Client: Which surface of the target, a DUF6504 domain-containing protein from Bacillota, does this nanobody cover? Here are the two chains, and residue numbers simply count along each one.
Target: MARLVDRPVERLETGPGGGPRRFRALGRSWTVARVVEVWKDTGCWWAGEGEKVFFRLETACGRLVELYRDQEAGKWFIYRVYD
Starting nanobody: QVQLQESGGGLVQAGGSLRLSCAASGGTSSIKGMAWFRQAPGKAREFAAGIRFRDDSTDYEDSVKGRFTISRDNAKNTMYLQMNSLKPEDTAVYYCAASELSSPRGRRLPEAYQYWGKGTQVTVSS

Folding the sequences together gives this model.
């Protein structure tokens, strides 16, 4: 089951290509075990949202999560969590 | 640990050619594709060319299409970029990158690549 959460990531470490390795979000720490997919998408252009790079991640605890980075501000969000 | 090493960069006159090589070593069996990215001074790193190992399909950024050819030698774990008809605009540091992802979506994004070389400088003078 997937829950849309769309909340800020508080701290994030990146690897050489700029993808996430470890981060803190939703009151806990997460370690990326494997990057499953990466894609670019556009937010609501009429609301002023820019491009976002999305990441589907398998975490060390076994949960699948999706993050995105807002390209304009360089800020990270945890978008979706799967049970 | 996968390690990537570029070679073949240098100074060349406009209209000339260079061939870049990228040797991969370490645990390379997990690699599903490789690509060349380039970064000109003051600019973001951008995709130039990529190759998928499953079927050797290739992808090229529009400004290099028809001039650059990506290829690989499975036996040597080496990827190549043949660069013909070089222009001053091709001046950049060229990076070899490797990805464990099977999905075709996002292949032009640097974030899809887990392993990176240190880069090799290509300078095209007019």
């Amino acid at each position: 089951m997937a829950r849309l959460v769309d909340r800020p990531v508080e701290r994030l470490e990146t690897g050489p290509g700029g993808g996430p390795r470890r981060f803190r979000a939703l009151g806990r720490s997460w370690t990326v075990a494997r990057v499953v997919e990466v894609w670019k998408d556009t937010g609501c252009w009429w609301a002023g949202e820019g491009e976002k790079v999305f990441f589907r991640l398998e975490t060390a605890c076994g949960r699948l999560v999706e993050l995105y980075r807002d390209q304009e501000a360089g800020k990270w969000f945890i978008y979706r969590v799967y049970d | 640990q996968v390690q990537l090493q570029e070679s073949g960069g240098g100074l060349v006159q406009a209209g000339g050619s260079l061939r870049l090589s990228c040797a991969a070593s370490g645990g390379t069996s997990s690699i599903k594709g490789m690509a060349w990215f380039r970064q000109a001074p003051g600019k973001a790193r951008e995709f130039a060319a990529g190759i998928r190992f499953r079927d050797d399909s290739t992808d090229y950024e529009d400004s290099v299409k028809g001039r650059f050819t990506i290829s690989r030698d499975n036996a040597k774990n080496t990827m190549y970029l043949q660069m013909n008809s070089l222009k001053p605009e091709d001046t950049a540091v060229y990076y070899c990158a490797a990805s464990e992802l099977s999905s075709p979506r996002g292949r032009r994004l640097p974030e899809a690549y887990q392993y990176w070389g240190k880069g090799t400088q290509v300078t095209v003078s007019s």

Consultant: It covers a face built mostly from strands. One stretch, V35 to K40, alternates greasy and charged residues: V35, V36 and V38 are nonpolar, E37 is negative, K40 is positive and W39 is a broad aromatic. Beside it lie a glycine-rich loop, P16 to G19, and a patch with V53, F55 and the positive R69. The binder reaches nearly all of this with its long third loop, CDR3, helped by W116 in the framework. The structures are modelled, and every effect on binding discussed here is a computed estimate from the interface, not a laboratory result.

Client: The first step is R105K in CDR3, one positive side chain for another. What happens?

Consultant: The swap is predicted to be harmless, with binding about unchanged, so the starting design remains the best design so far. R105 forms a salt bridge with the target's E37 and lies against W39, though it also sits near the target's R56, a like charge. K105 keeps both the salt bridge and the W39 contact. Preserving the positive charge probably explains the even result.

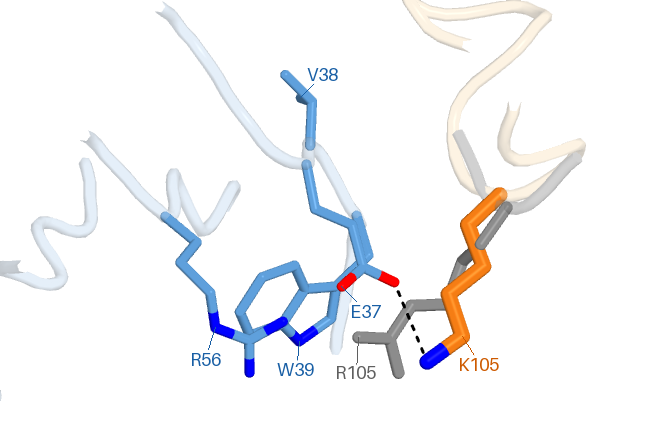
R105K in close-up, with the old side chain in gray, the new one in orange and target residues E37, V38, W39 and R56 in blue. These views use one predicted model apiece and draw its polar contacts as dashes; some don't hold up in repeat predictions, and the text doesn't count them.

Client: Next is E111T+A112I, two neighbours late in CDR3. One loses a charge and the other gains bulk.

Consultant: Together they are predicted to be very harmful, and the starting design stands. E111 makes a salt bridge with the target's R69, shares a backbone-to-backbone H-bond with G17, and rests on G18, G19 and F55. A112 sits against V38. The model places neither replacement with confidence. Threonine has no charge to offer R69, which is a likely part of the loss, but the pair can't be separated.

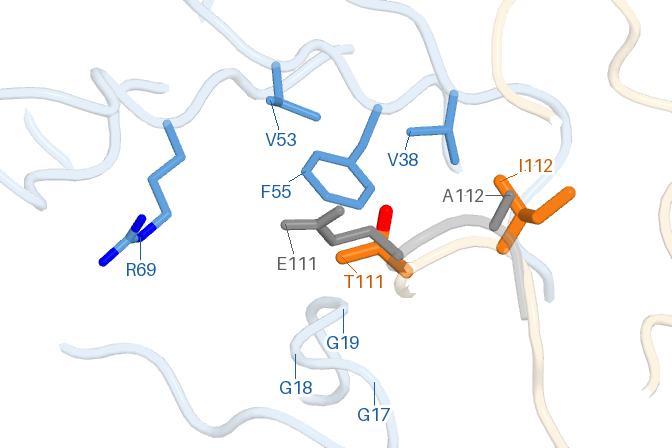
E111T+A112I in close-up, with target residues G17, G18, G19, V38, V53, F55 and R69.

Client: What about P110A alone, which trims a proline beside E111?

Consultant: It is predicted to leave binding about where it was, so the best design so far doesn't change. P110 only grazes the target's G17, and A110 does the same. G106, elsewhere in the loop, picks up a backbone-to-backbone H-bond with V38. With so little contact at stake, a small nonpolar replacement plausibly costs little.

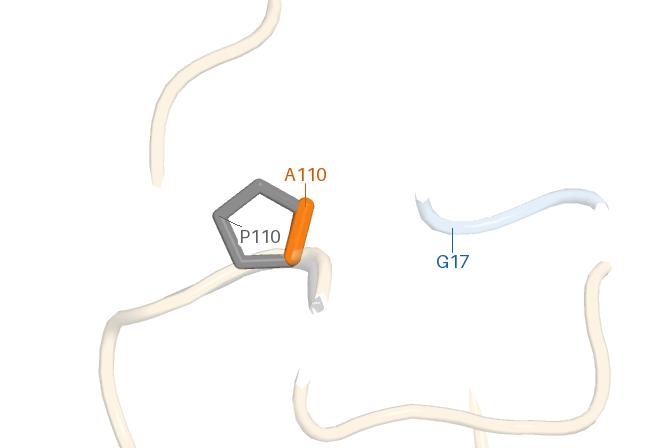
P110A in close-up, with target residue G17.

Client: L101F comes next, an aromatic ring in place of leucine near the start of CDR3.

Consultant: This swap is predicted to diminish binding, and the starting design is kept. L101 packs against the target's V35, V36 and E37, whereas F101 has no dependable position in the model. Both side chains are nonpolar, so the larger size of phenylalanine is the likelier problem.

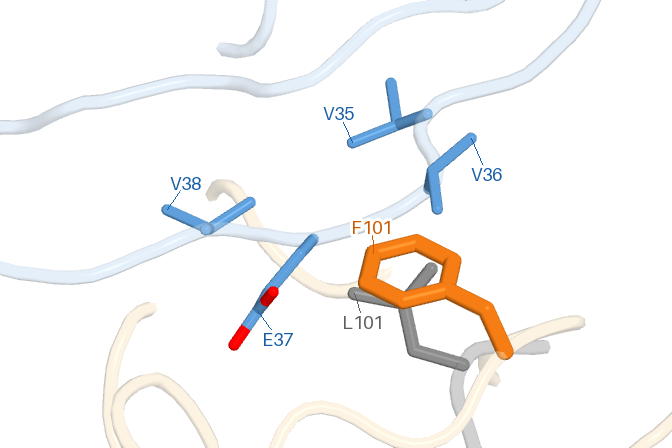
L101F in close-up, with target residues V35, V36, E37 and V38.

Client: And the opposite direction, L101G, joined by P110A?

Consultant: Binding is again predicted to fall, and the starting design still leads. Neither new residue is placed reliably. Since P110A is harmless by itself, suspicion falls on L101G: glycine has no side chain to replace leucine's packing on V35, V36 and E37. That remains an inference, because the two are modelled together.

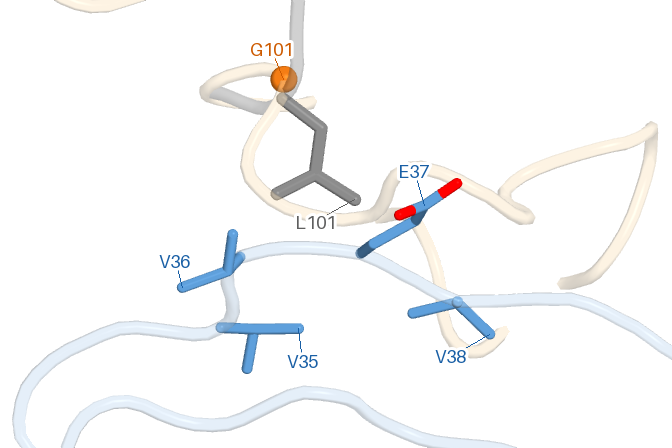
L101G laid onto the earlier design's pose, with target residues V35, V36, E37 and V38.

Client: The next step is P110A+E111D+Y113F. The acid becomes shorter, and a tyrosine loses its hydroxyl.

Consultant: The trio is predicted to be harmful, so nothing is carried forward. The model is unsure where any of the three new side chains sit. E111 holds R69 and the glycine loop, while P110 and Y113 only skim G17. Aspartate keeps the negative charge but is shorter, so it may reach R69 less well. Y113F could contribute too; P110A is the least suspect, being harmless alone.

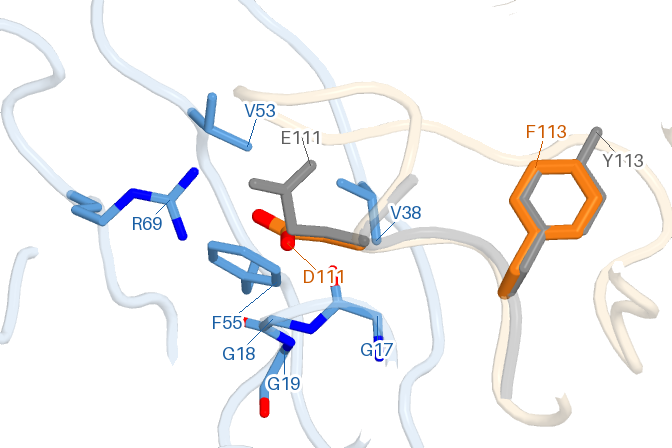
E111D+Y113F laid onto the earlier design's pose, with target residues G17, G18, G19, V38, V53, F55 and R69.

Client: Then S103I+P110F+Q114M, which puts three larger or greasier side chains along CDR3.

Consultant: The combination is predicted to diminish binding severely, and the starting design holds its place. S103 has an H-bond to the target's E37, P110 brushes G17, and Q114 lightly touches P16, R21 and V35. No replacement gets a trustworthy position. Isoleucine's side chain can't form the H-bond that serine's can, which may matter, but the blame can't be divided among the three.

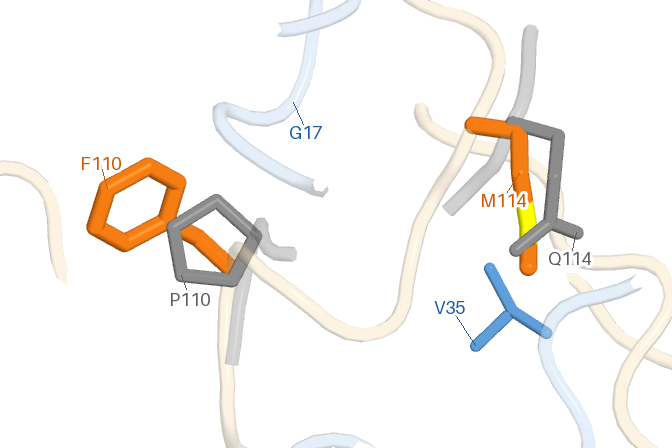
P110F+Q114M in close-up, with target residues G17 and V35.

Client: P110S is a single swap, small like alanine but polar.

Consultant: It is predicted to be harmful, unlike P110A, and the starting design stays in front. P110 has only its light touch on G17 to lose, and S110 isn't placed with confidence. Serine's polarity is the plain difference from alanine, but the contacts don't show why it should matter here.

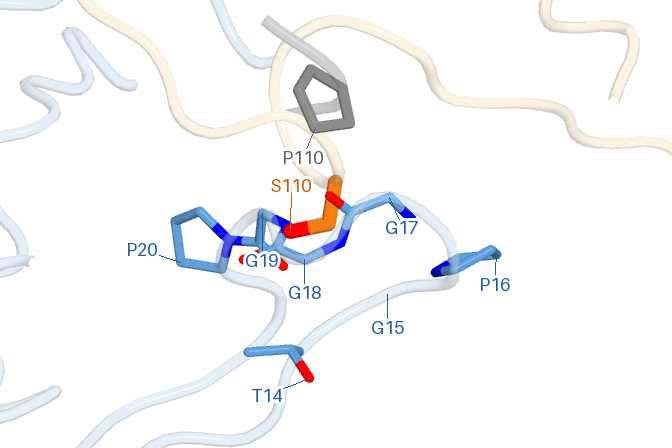
P110S laid onto the earlier design's pose, with target residues T14, G15, P16, G17, G18, G19 and P20.

Client: Now L101R+G106Q+L109F: a positive charge, a long polar side chain and an aromatic ring.

Consultant: The set is predicted to be very harmful, and the starting design is retained. L101 packs on V35, V36 and E37, and L109 on W39 and K40, while G106 barely meets V38 and W39. All three replacements lack a settled position. Arginine swaps a nonpolar side chain for a charged one beside two valines, a plausible cost, though any of the three could be responsible.

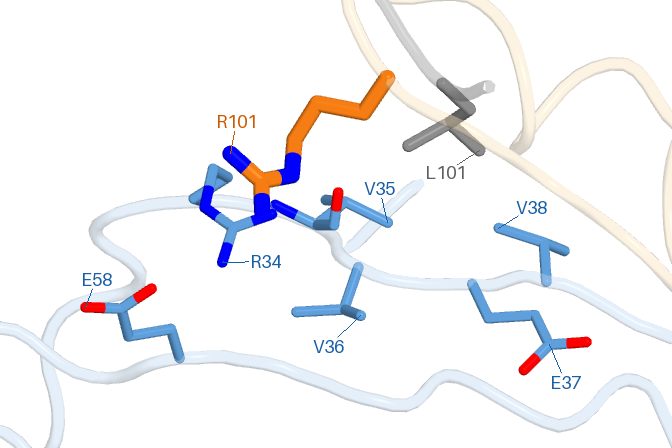
L101R laid onto the earlier design's pose, with target residues R34, V35, V36, E37, V38 and E58.

Client: L101A+S102M+R105S shortens two side chains and lengthens the one after position 101. Where does that lead?

Consultant: It is predicted to boost binding, so all three swaps are carried forward in a new best design so far. A101 still packs on V35 and V36 but leaves E37. S105 gives up the salt bridge with E37 and lightly touches W39 and K40. Neither S102 nor M102 has a steady contact with the target. Elsewhere, the side chains of E100 and S103 gain H-bonds to the backbone of V35 and V38, and Q114 now packs on V35. Smaller side chains at 101 and 105 may let the loop fit more closely, but the credit belongs to the trio.

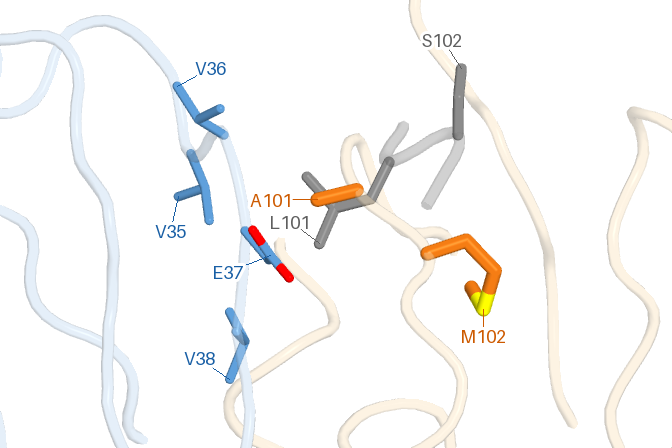
L101A+S102M in close-up, with target residues V35, V36, E37 and V38.

Client: On that design, what does M102I+R107W do? The second swap trades a charge for a large aromatic.

Consultant: The pair is predicted to be helpful, and both swaps join the best design so far. I102 forms backbone-to-backbone H-bonds with the target's V36 and V38, where M102 has no steady contact. Position 107 touches nothing consistently, before or after, and A101 loses its contact with V36. The new H-bonds are a reasonable explanation, but R107W can't be ruled out as a contributor.

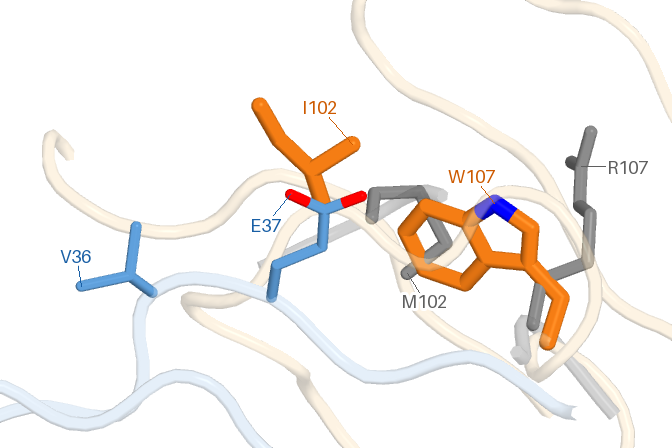
M102I+R107W in close-up, with target residues V36 and E37.

Client: A101L+S103R+L109Y brings back the original leucine at 101 and adds two larger polar side chains.

Consultant: Together these are predicted to be very harmful, so the best design so far keeps A101, S103 and L109. In it, A101 packs on V35 and E37, S103 grazes V38, and L109 covers K40 and V53. None of the newcomers is positioned with confidence. Tyrosine is bulkier and more polar than leucine, which may suit the spot by V53 poorly, but the three effects are tangled.

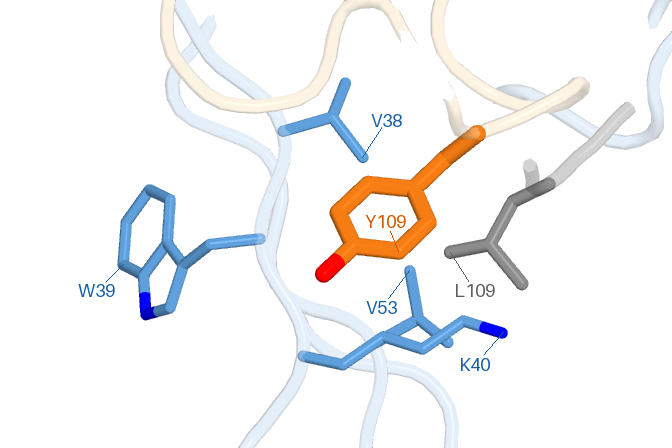
L109Y in close-up, with target residues V38, W39, K40 and V53.

Client: Y113I is next, alone, replacing an aromatic ring with a smaller greasy side chain.

Consultant: Binding is predicted to drop sharply, and Y113 stays. Yet Y113 hardly meets the target, with only a slight touch on G17, and I113 has no reliable position. The contacts don't account for so large a loss.

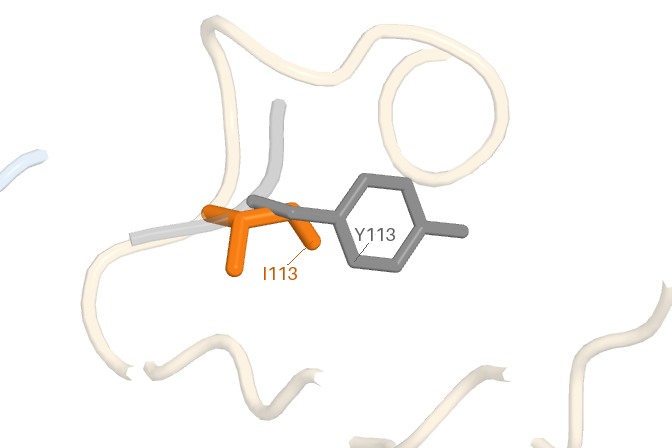
Y113I in close-up, with no target residue near enough to be drawn.

Client: And G106A, which adds a single methyl group in the middle of CDR3?

Consultant: This one is predicted to boost binding strongly, and A106 enters the best design so far. G106 only skims the target's V38, while A106 packs on both V38 and W39. The methyl probably helps by giving those nonpolar neighbours something to rest against, and here no other swap shares the credit.

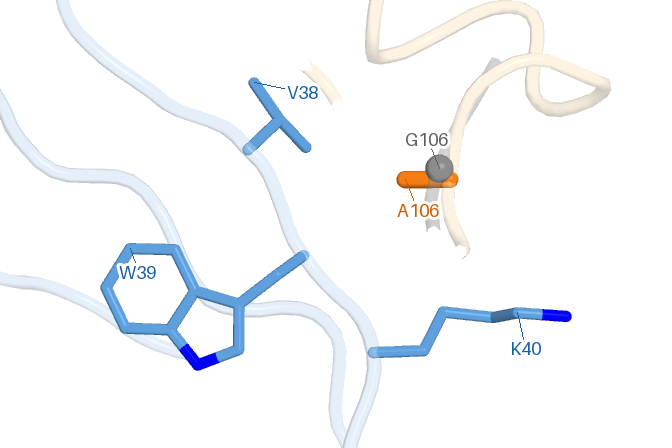
G106A in close-up, with target residues V38, W39 and K40.

Client: L109F now comes by itself. Does an aromatic ring suit that position?

Consultant: No: it is predicted to be very harmful, and L109 is kept. F109 still packs on K40 and V53 and even adds the target's E51, while P104 loses its contact with E37. More contact at 109 doesn't bring a better prediction. The ring's extra bulk may disturb the loop around it, though the contacts alone don't prove that.

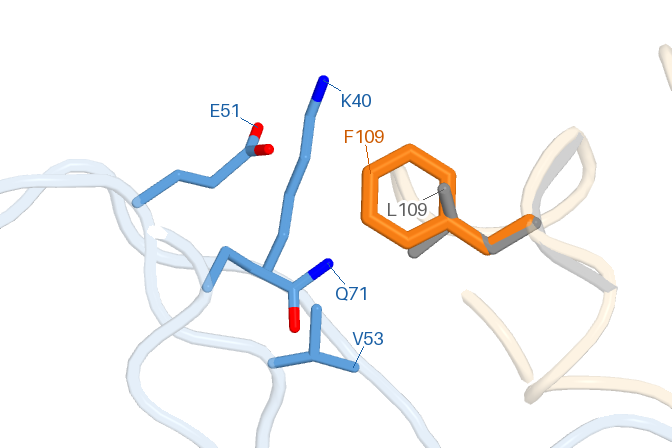
L109F in close-up, with target residues K40, E51, V53 and Q71.

Client: S103G removes a small polar side chain.

Consultant: It is predicted to diminish binding, so S103 remains. The H-bonds are reshuffled. G103 and A101 each gain a backbone-to-backbone one with V38, P104 gains one with K40, and S105 packs on K40. In exchange, I102 loses its pair with V36 and V38, and the side chain of E100 loses its H-bond to the backbone of V35. The losses seem to outweigh the gains, perhaps because removing the side chain lets the loop shift.

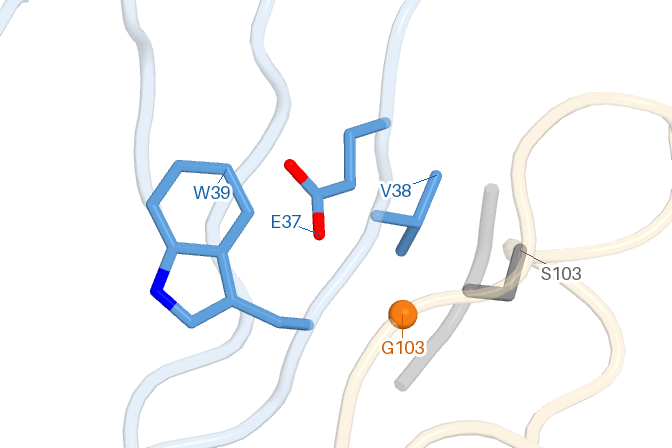
S103G in close-up, with target residues E37, V38 and W39.

Client: Next, S105G+P110D+A112I: a side chain removed, a negative charge added and an alanine enlarged.

Consultant: The three are predicted to be very harmful, and the best design so far is unchanged. In it, the side chain of S105 H-bonds to the backbone of K40, P110 packs on G17, and A112 on V38. The model finds no firm position for any replacement. Glycine can't supply the serine's side-chain H-bond, one likely loss among several that can't be told apart.

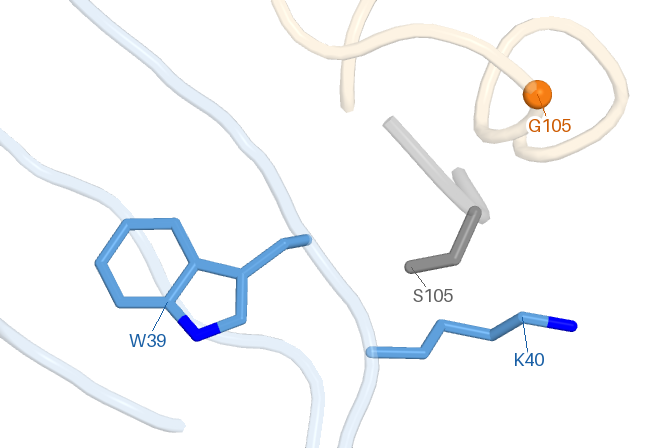
S105G laid onto the earlier design's pose, with target residues W39 and K40.

Client: S103A+P110D+A112D puts two negative charges into the loop.

Consultant: Binding is predicted to suffer badly, and none of the three is adopted. S103 only brushes V38, but P110 and A112 pack on G17 and V38, and the new side chains have no clear positions. A charged aspartate is a poor match for nonpolar V38, a likely contributor, though no single swap is isolated.

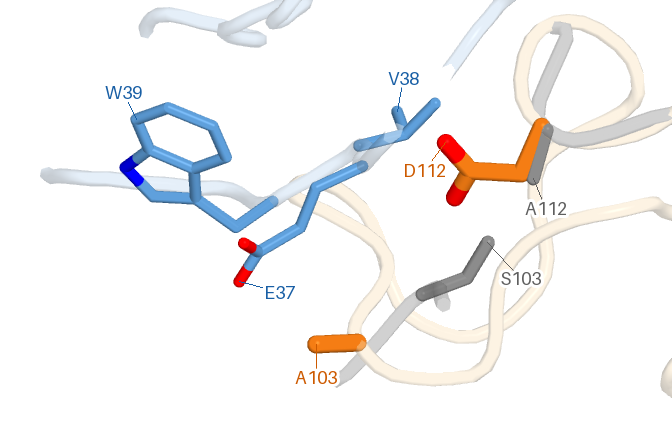
S103A+A112D laid onto the earlier design's pose, with target residues E37, V38 and W39.

Client: The last step is E111R+Q114N, a reversed charge and a shortened amide.

Consultant: It is predicted to be very harmful, so E111 and Q114 stay. E111 has its salt bridge with R69 and its hold on G17, G18, G19 and F55, and Q114 packs on V35. Neither replacement is placed reliably. Arginine would bring a positive charge towards the positive R69, so repulsion is the likeliest cause, with some doubt because Q114N comes along.

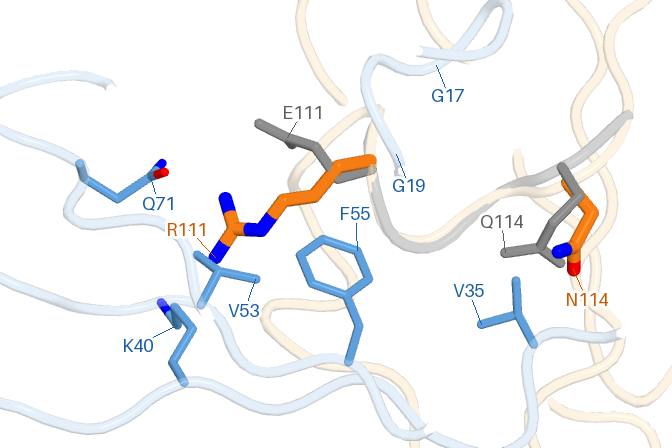
E111R+Q114N laid onto the earlier design's pose, with target residues G17, G19, V35, K40, V53, F55 and Q71.

Client: Which design finishes as the best?

Consultant: The one reached with G106A. It differs from the start by L101A, S102I, R105S, G106A and R107W, and its binding is predicted to be much stronger than the starting design's.
Final nanobody: QVQLQESGGGLVQAGGSLRLSCAASGGTSSIKGMAWFRQAPGKAREFAAGIRFRDDSTDYEDSVKGRFTISRDNAKNTMYLQMNSLKPEDTAVYYCAASEAISPSAWRLPEAYQYWGKGTQVTVSS

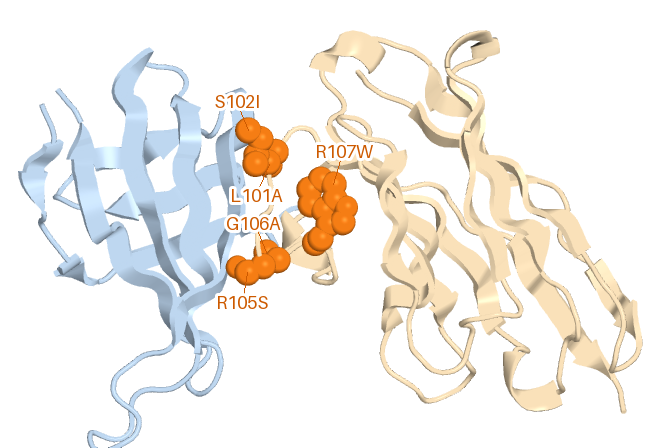
The whole final complex, with the target in pale blue, the binder in pale orange and the side chains that differ from the start as orange spheres.

Client: What does this target want from a binder?

Consultant: The predictions favor a CDR3 that lies close along V35 to K40 and anchors at the glycine loop and R69. Position 111 calls for glutamate, to pair with R69; threonine, aspartate and arginine all accompany losses, though never alone. Position 106 wants alanine, whose small nonpolar side chain meets V38 and W39 better than glycine does. Position 109 wants leucine over K40 and V53, since phenylalanine alone is very harmful there.

At 101, a modest nonpolar side chain fits: leucine serves the start and alanine the final design, while phenylalanine is harmful and glycine probably is. At 102, isoleucine goes with backbone H-bonds to V36 and V38, though its benefit is shared with W107. Serine is favored at 103, where glycine costs binding. At 105, lysine can replace arginine in the starting design, but serine arrives with the helpful trio and H-bonds to K40's backbone.

Proline is a safe choice at 110; alanine is harmless in the starting design, but serine isn't. Tyrosine at 113 should stay, even though its contacts don't say why. Alanine at 112 and glutamine at 114 are best left alone too, with less certainty, since their replacements are only tried in company. E100 and W116 also touch the target but are never varied.

What to avoid, then, is extra bulk at 109, lost or reversed charge at 111, and probably charge facing V38. A swap that adds contacts isn't necessarily better, as L109F shows.